Changes to a nanobody against an SRR1-like domain-containing protein from Trichoderma

The target is an SRR1-like domain-containing protein from Trichoderma, and the binder is a nanobody. Residue numbers simply count along each chain as shown.

Target sequence: MEDAAIAEMMAEIQQNPPEEEWTLVPVRKGKGGRPKPVPDPTDVKAILSQPTMRPRSILASSSKEAIAGQHFYILRDYKESRECRVLQALINVFKAEIKGSEDPITKAICLGIGSFDPDNGSWITKERTHMQFAAFSIILDELLIFQEPAFNESDAEFITSLGHEVVESPAAFDKVDSTTFVFGIHLYRDIYAQVFKNGEYPALFVGTGWNVWSNVSFRWTAEENHSLALLKAMETTHKRFPFPETPGKNIFYGTSIYWAST

Starting nanobody sequence: QVQLVESGGGLVQAGGSLRLSCAASGFTDTIHNMAWYRQAPGKEREWVAAIDTRDDSTRYADSVKGRFTISRDNAKNTVYLQMNSLKPEDTAVYYCNVLAVGRRRKINYYWGQGTQVTVSA

Computed backbone of the complex, before any changes:
Amino acid sequence: MEDAAIAEMMAEIQQNPPEEEWTLVPVRKGKGGRPKPVPDPTDVKAILSQPTMRPRSILASSSKEAIAGQHFYILRDYKESRECRVLQALINVFKAEIKGSEDPITKAICLGIGSFDPDNGSWITKERTHMQFAAFSIILDELLIFQEPAFNESDAEFITSLGHEVVESPAAFDKVDSTTFVFGIHLYRDIYAQVFKNGEYPALFVGTGWNVWSNVSFRWTAEENHSLALLKAMETTHKRFPFPETPGKNIFYGTSIYWAST
Amino acid sequence: QVQLVESGGGLVQAGGSLRLSCAASGFTDTIHNMAWYRQAPGKEREWVAAIDTRDDSTRYADSVKGRFTISRDNAKNTVYLQMNSLKPEDTAVYYCNVLAVGRRRKINYYWGQGTQVTVSA
């Protein structure tokens, strides 16, 4: 029943895919018009030593209560959306398939979700973080662990007030095993390599899929070859489906959901 | 503010050539990949070609290999698509795309507004 229902729903989505819209992202110039260099993507040590919390802007501040209020309305609207109904249908399918395994999901890890209280106060940035949390919490509503270096004190207080855990980078990567749900939207492949570093796949993975990396990764170091090989190999042990997108927002562009299907 | 501006599209006869340009400006994040996509009426947007900004290595969709060449001007953050031996099947809106890596290893996808290419039989 679920496979046939999913097939009908997926066929409908294929025939009427969400419209892809333009993303115009203002880029603020740093001091002197020169931003801080981004670490080399192959330098895992430099990446892991980045700050775990950003300083709060004097000009922008939200309490955990303000964040919760904004989240309430975004979550309510998301629950009524077509993309959420598609996600719920997918959840029914993969929860039935994962439950048929010996290793049910015992924890969920969210990586790099962004701040609910960004320095620039941008609603587009806030909405992206809220929407990612909304989707994450629809999939699993307990045993949630967050790792996000951009969290400020209000972000962390909001999450912990809901009974969830916040950990500092890189602690979350050591918690990943074959019973883990990993959720990480729009992270560079070196972050995903930390998810796969032990050669053990999570039961459920939401992130940028092999269909994207195969098109944009041309020069492969030994480390990149290993991490990309793990992503490619997951294609053979996990089923994959495009993650349902919110029309016009590109919150989940290039995102796939993978679940263990043995 | 980040902008991607495509130009060079138009109407051309089958077998002809066009050269598309995409000027990227306003980026403060590291650009890792520049690419061209296309979308024909009623079809999904499809990847056409990409160039890695670290060493200018390139990759092409099978349908365009040998006919299209992606290149860039290192000094100007401009990417080009030289399209030769054009076929009616190449008719589409062509979009410039940039993959940039920002703070804490977040990736951002940026898109241009598109330029129309029409290949008449």

Every structure here is a computed model, and whether a replacement strengthens, weakens or preserves binding was likewise judged by computation, not measured.

The first step takes S57 in CDR2 of the nanobody. Here S57->A is predicted to lower binding relative to the starting design, which stays the running best. The serine sits beside the target's F218 with only marginal contact. With alanine there, the binder's backbone at 57 hydrogen-bonds to the target's S217, but elsewhere K106 of the binder no longer packs against the target's L187. That lost packing may outweigh the new hydrogen bond, though the contacts do not settle the matter.

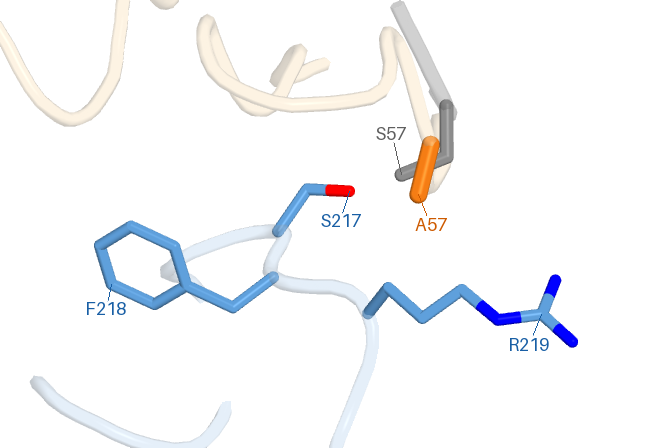
Close-up of S57->A, with the old side chain in gray, the new one in orange and the target's S217, F218 and R219 in blue. These views use one predicted model apiece and draw its polar contacts as dashes; the discussion ignores those that don't recur across predictions.

The second step moves to R59, also in CDR2. After R59->H, the binder is expected to show a large loss in affinity relative to the running best, so the arginine stays. In the running best, the R59 side chain hydrogen-bonds to the target backbone at S214 and lies against F218. With histidine, the model no longer settles on a placement that can be trusted, so there are no new contacts to compare. A likely reason is reach: histidine is shorter than arginine and usually carries less positive charge, so it is a poor stand-in for a long side chain that does two jobs.

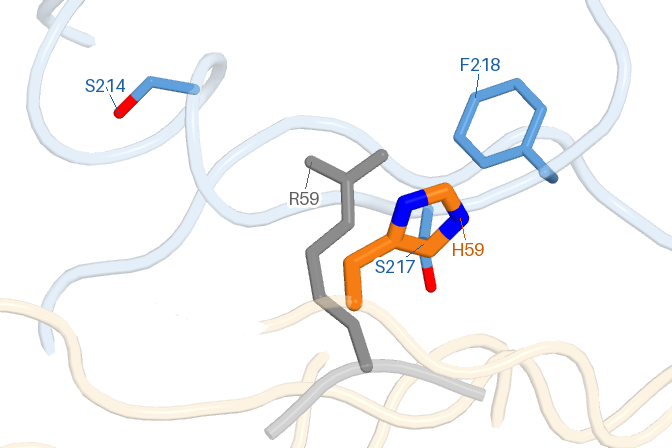
Close-up of R59->H near the target's S214, S217 and F218.

The third step turns to I107 in CDR3. When I107->N is modeled, the complex with the target is predicted to be strongly destabilized, and the replacement is dropped. I107 pairs backbone to backbone with the target's H186, while its side chain packs on H186 and Y188. No reliable pose is found for the asparagine variant. Asparagine is polar where isoleucine is greasy, so it probably gives up much of the favorable packing against Y188.

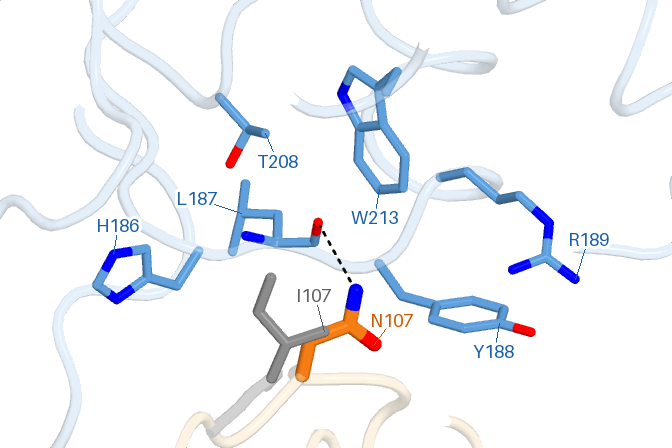
Close-up of I107->N, with the target's H186, L187, Y188, R189, T208 and W213 drawn.

The fourth step makes two CDR2 replacements together, D55->F and R59->Y. It is binding to the target that is assessed for this double variant, and it is predicted to bind far less strongly than the running best, which is kept. Before the change, D55 forms a salt bridge with the target's R219, and R59 makes the S214 and F218 contacts already described. Afterward the model offers no dependable interface. Neither phenylalanine nor tyrosine carries a charge, so the salt bridge to R219 cannot survive, which is a plausible part of the cost. The step cannot say how the damage divides between the two positions.

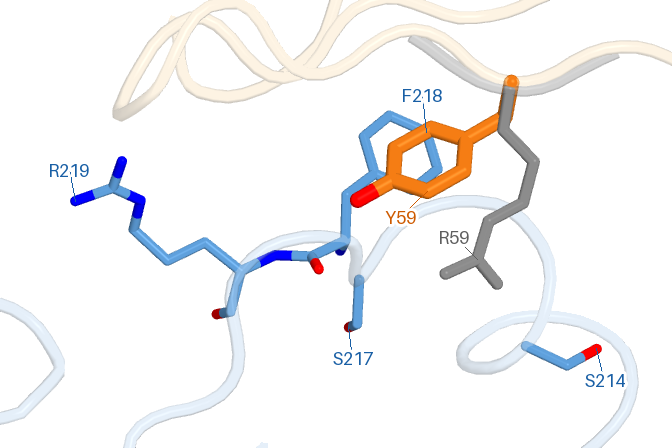
Close-up of R59->Y laid onto the earlier design's pose, near the target's S214, S217, F218 and R219.

The fifth step pairs S57->Y in CDR2 with G102->I in CDR3. The verdict on the pair is sharply reduced binding, by prediction, and neither replacement is carried forward. S57 has only its slight contact with F218, and G102 has no lasting contact with the target at all. The double variant gives no pose worth trusting. Both new side chains are much bulkier than the old ones, so crowding is a reasonable suspicion, but the two effects cannot be separated.

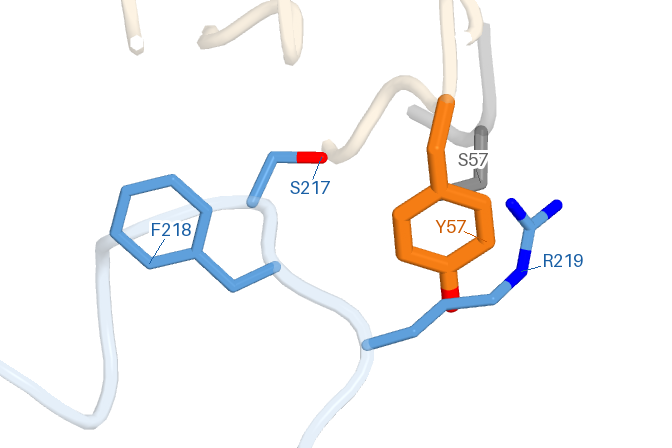
Close-up of S57->Y, with the target's S217, F218 and R219 drawn.

The sixth step combines S57->F with I107->L. Here the pair is predicted to lower binding by a wide margin, and the running best is still the starting design. Position 57 again exchanges a small side chain for a large aromatic one, while position 107 keeps a greasy side chain but changes its shape. The modeled complex again has no convincing arrangement. Bulk at 57 may be to blame, as may the altered fit of leucine against H186 and Y188, and nothing here isolates either one.

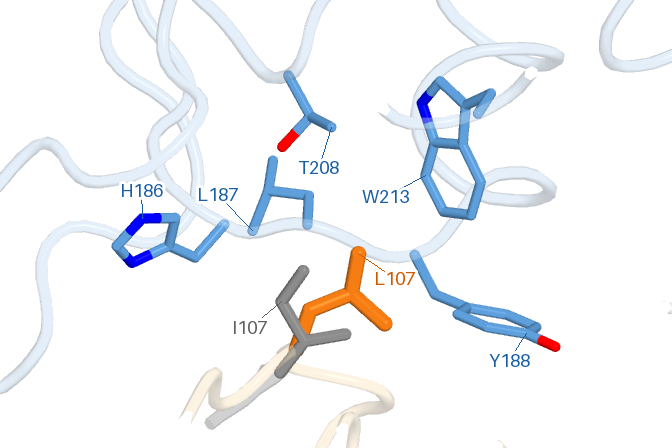
Close-up of I107->L, with the target's H186, L187, Y188, T208 and W213 drawn.

The seventh step goes to I31 in CDR1. After I31->P, the binder is expected to show a gain in affinity over the running best, so P31 is carried forward. Neither isoleucine nor proline makes a lasting contact with the target here. The one recorded change is at S57, which now hydrogen-bonds to the target's S217. Proline restricts the backbone, so it may help hold the loop in a suitable shape, but the contacts do not show this directly.

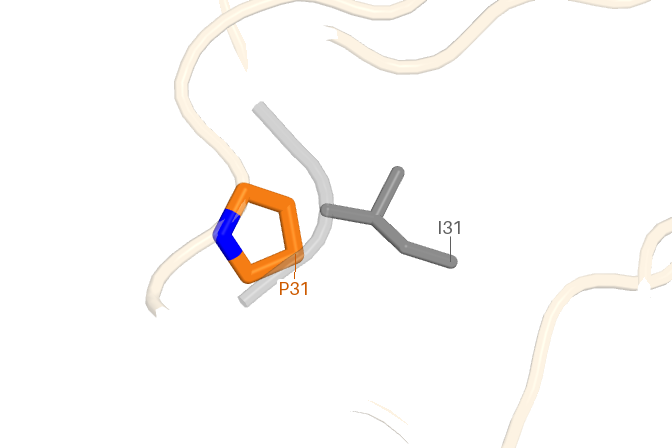
Close-up of I31->P, where no target residue is close enough to be drawn.

The eighth step, made on the design with P31, alters L99 in CDR3. When L99->Y is modeled, the complex with the target is predicted to be destabilized, and leucine is retained. L99 has no steady contact with the target, whereas Y99 packs on the target's Y188 and W213. That sounds attractive, yet the whole pose shifts: R45 of the binder leaves the target's W22, and S57 loses its hydrogen bond to S217. The new aromatic contacts seem not to repay what is lost elsewhere.

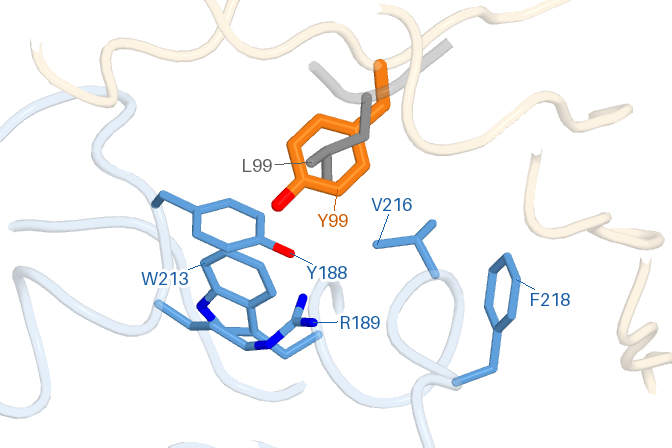
Close-up of L99->Y near the target's Y188, R189, W213, V216 and F218.

The ninth step replaces D52 in CDR2. It is binding to the target that is assessed for D52->Y, and the variant is predicted to bind much less strongly than the running best, so D52 remains. The aspartate grazes the target's S217, F218 and R219. With tyrosine, the model finds no trustworthy pose. The replacement removes a negative charge near the positively charged R219 and adds considerable bulk, and either could contribute.

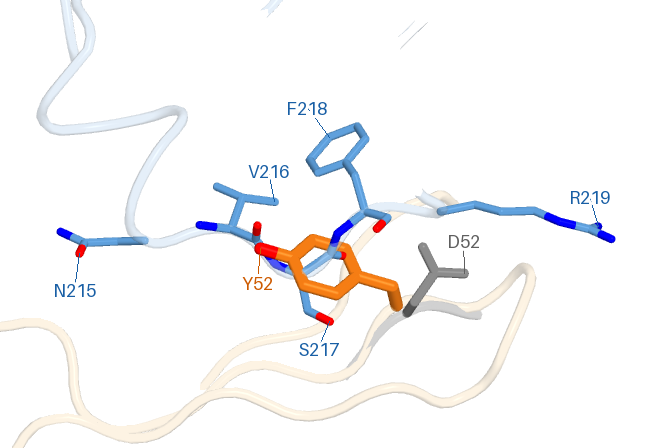
Close-up of D52->Y laid onto the earlier design's pose, near the target's N215, V216, S217, F218 and R219.

The tenth step changes N33 in CDR1. The verdict on N33->F is improved binding, again a prediction, and F33 joins P31 in the running best. The asparagine packs on the target's V216, and its side chain hydrogen-bonds to the backbone of S217. The phenylalanine gives up that hydrogen bond but packs on Y188, V216 and F218. The pose shifts, and there are losses: R45 leaves W22, W47 no longer hydrogen-bonds to the backbone of N215, and S57 again loses S217. The likeliest reading is that a broad aromatic side chain suits this greasy, aromatic patch well enough to cover those costs.

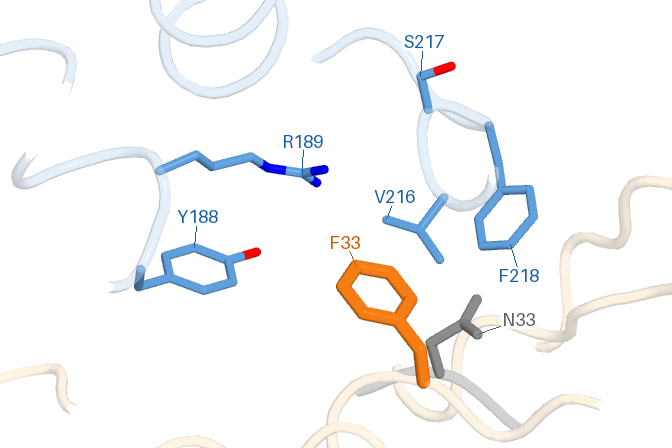
Close-up of N33->F, with the target's Y188, R189, V216, S217 and F218 drawn.

The eleventh step brings two neighboring CDR2 replacements, I51->L and D52->W. Here the pair is predicted to lower binding severely, and both original residues stay. I51 only brushes F218, while D52 packs on it. The variant yields no pose to rely on. As with tyrosine at 52, tryptophan swaps a small charged side chain for a large uncharged one, which probably fits poorly, although the change at 51 could also matter.

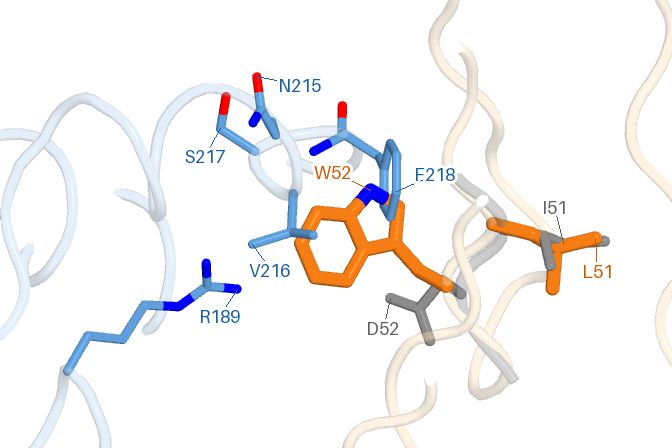
Close-up of D52->W and I51->L laid onto the earlier design's pose, near the target's R189, N215, V216, S217 and F218.

The twelfth step takes N108 in CDR3. After N108->A, the binder is expected to show a loss in affinity relative to the running best, and the asparagine is kept. Neither residue touches the target steadily. The pose moves, however, and D52 gains a salt bridge with the target's R219, R59 gains a hydrogen bond to S217, and R54 comes close to R219. Two of those look helpful, while the third sets two positive charges near each other. That repulsion may count against the variant, but the contacts do not fully explain the result.

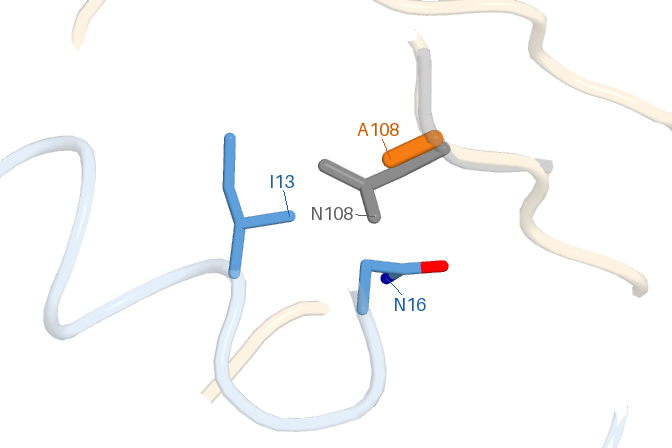
Close-up of N108->A, with the old binder laid onto the new pose and the target's I13 and N16 drawn.

The thirteenth step returns to position 57. When S57->V is modeled, the complex with the target is predicted to be destabilized, and serine stays. Valine does pack on F218, where serine has little contact. But the pose shifts, and F33 loses its packing on the target's Y188. A modest greasy contact at 57 appears to be poor payment for part of the aromatic contact at 33.

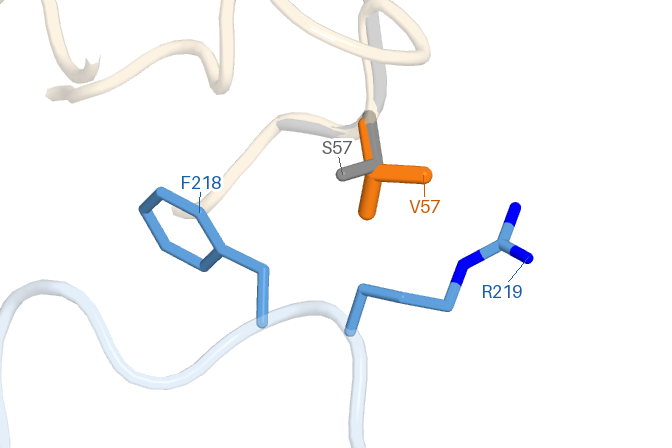
Close-up of S57->V, with the old binder laid onto the new pose and the target's F218 and R219 drawn.

The fourteenth step replaces R54 in CDR2. It is binding to the target that is assessed for R54->F, and the variant is predicted to bind far less strongly than the running best, so R54 stays. The arginine forms a salt bridge with the target's E224, although it also sits near the like-charged R189. No dependable pose is found with phenylalanine. An uncharged side chain cannot replace the salt bridge, which probably matters more than any relief from R189.

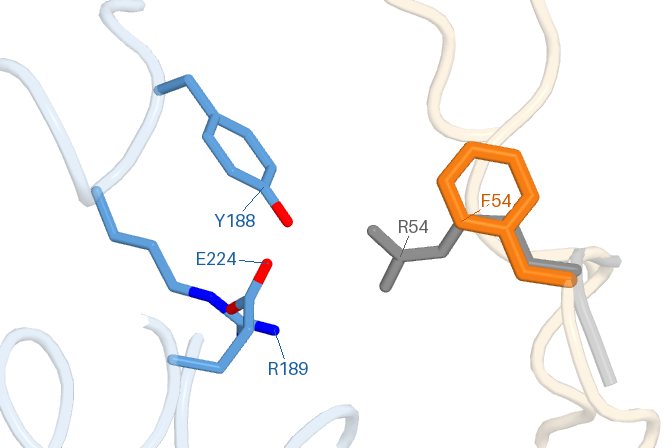
Close-up of R54->F laid onto the earlier design's pose, near the target's Y188, R189 and E224.

The fifteenth step combines S57->A in CDR2 with R103->P in CDR3. The verdict on the pair is improved binding, as predicted, and both replacements are carried forward. A57 packs on F218, which S57 barely reached, while position 103 has no steady target contact before or after. The pose shifts as well. Alanine alone was unfavorable in the starting design, so the gain may depend on P103, on the changed background, or on both; no variant separates them.

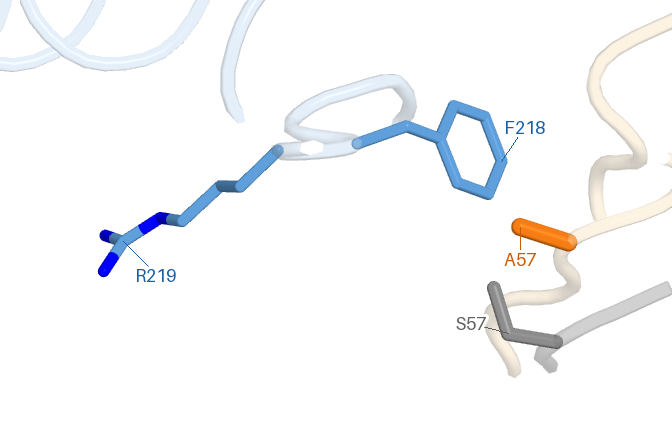
Close-up of S57->A near the target's F218 and R219.

That last design is the overall best, predicted to bind far more strongly than the starting nanobody. It carries I31->P, N33->F, S57->A and R103->P.

Final nanobody sequence: QVQLVESGGGLVQAGGSLRLSCAASGFTDTPHFMAWYRQAPGKEREWVAAIDTRDDATRYADSVKGRFTISRDNAKNTVYLQMNSLKPEDTAVYYCNVLAVGPRRKINYYWGQGTQVTVSA

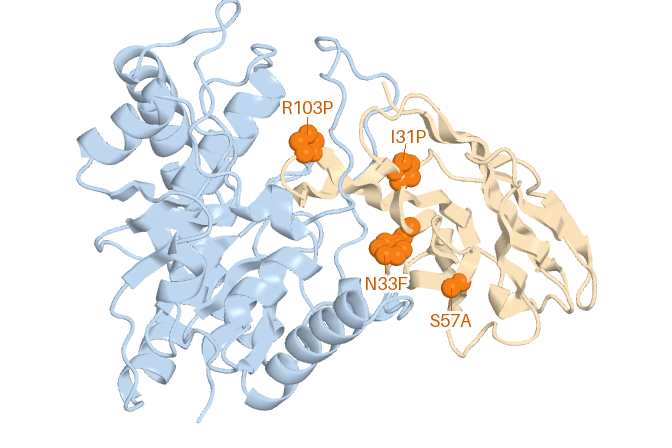
The whole final complex, with the target in pale blue, the binder in pale orange and the side chains that differ from the start shown as orange spheres.

What the predictions favor for this target is a CDR3 that lies along the stretch from H186 to I191, with CDR1 and CDR2 covering the neighboring patch around V216 and F218. In CDR3, R105 pairs with D190 by charge and with Y188 through the backbone, K106 reaches the backbone of G112 and I185, and R104 meets E148. These positions were never varied, so their value is inferred from contacts alone. I107 was varied: asparagine is strongly disfavored there, and leucine failed only in company with a bulky residue at 57, so isoleucine is the safe choice.

Position 33 favors a broad aromatic side chain against Y188, V216 and F218. In CDR2, R54 should keep its positive charge for E224, and R59 its long, hydrogen-bonding side chain for S214 and S217. D52 is best left small and acidic, since tyrosine failed there alone and tryptophan failed alongside a second change. D55 has a charge partner in R219 in the starting design, but its only test was shared with R59. Position 57 favors something small: tyrosine and phenylalanine appeared only in failed pairs, valine lost ground alone, and alanine helped only together with P103.

Finally, residues that do not touch the target still matter. P31 is favored without any contact of its own, and N108 is better left alone. Nor is an added contact a guarantee, as Y99 and V57 show; a replacement has to be weighed by what it does to the whole pose.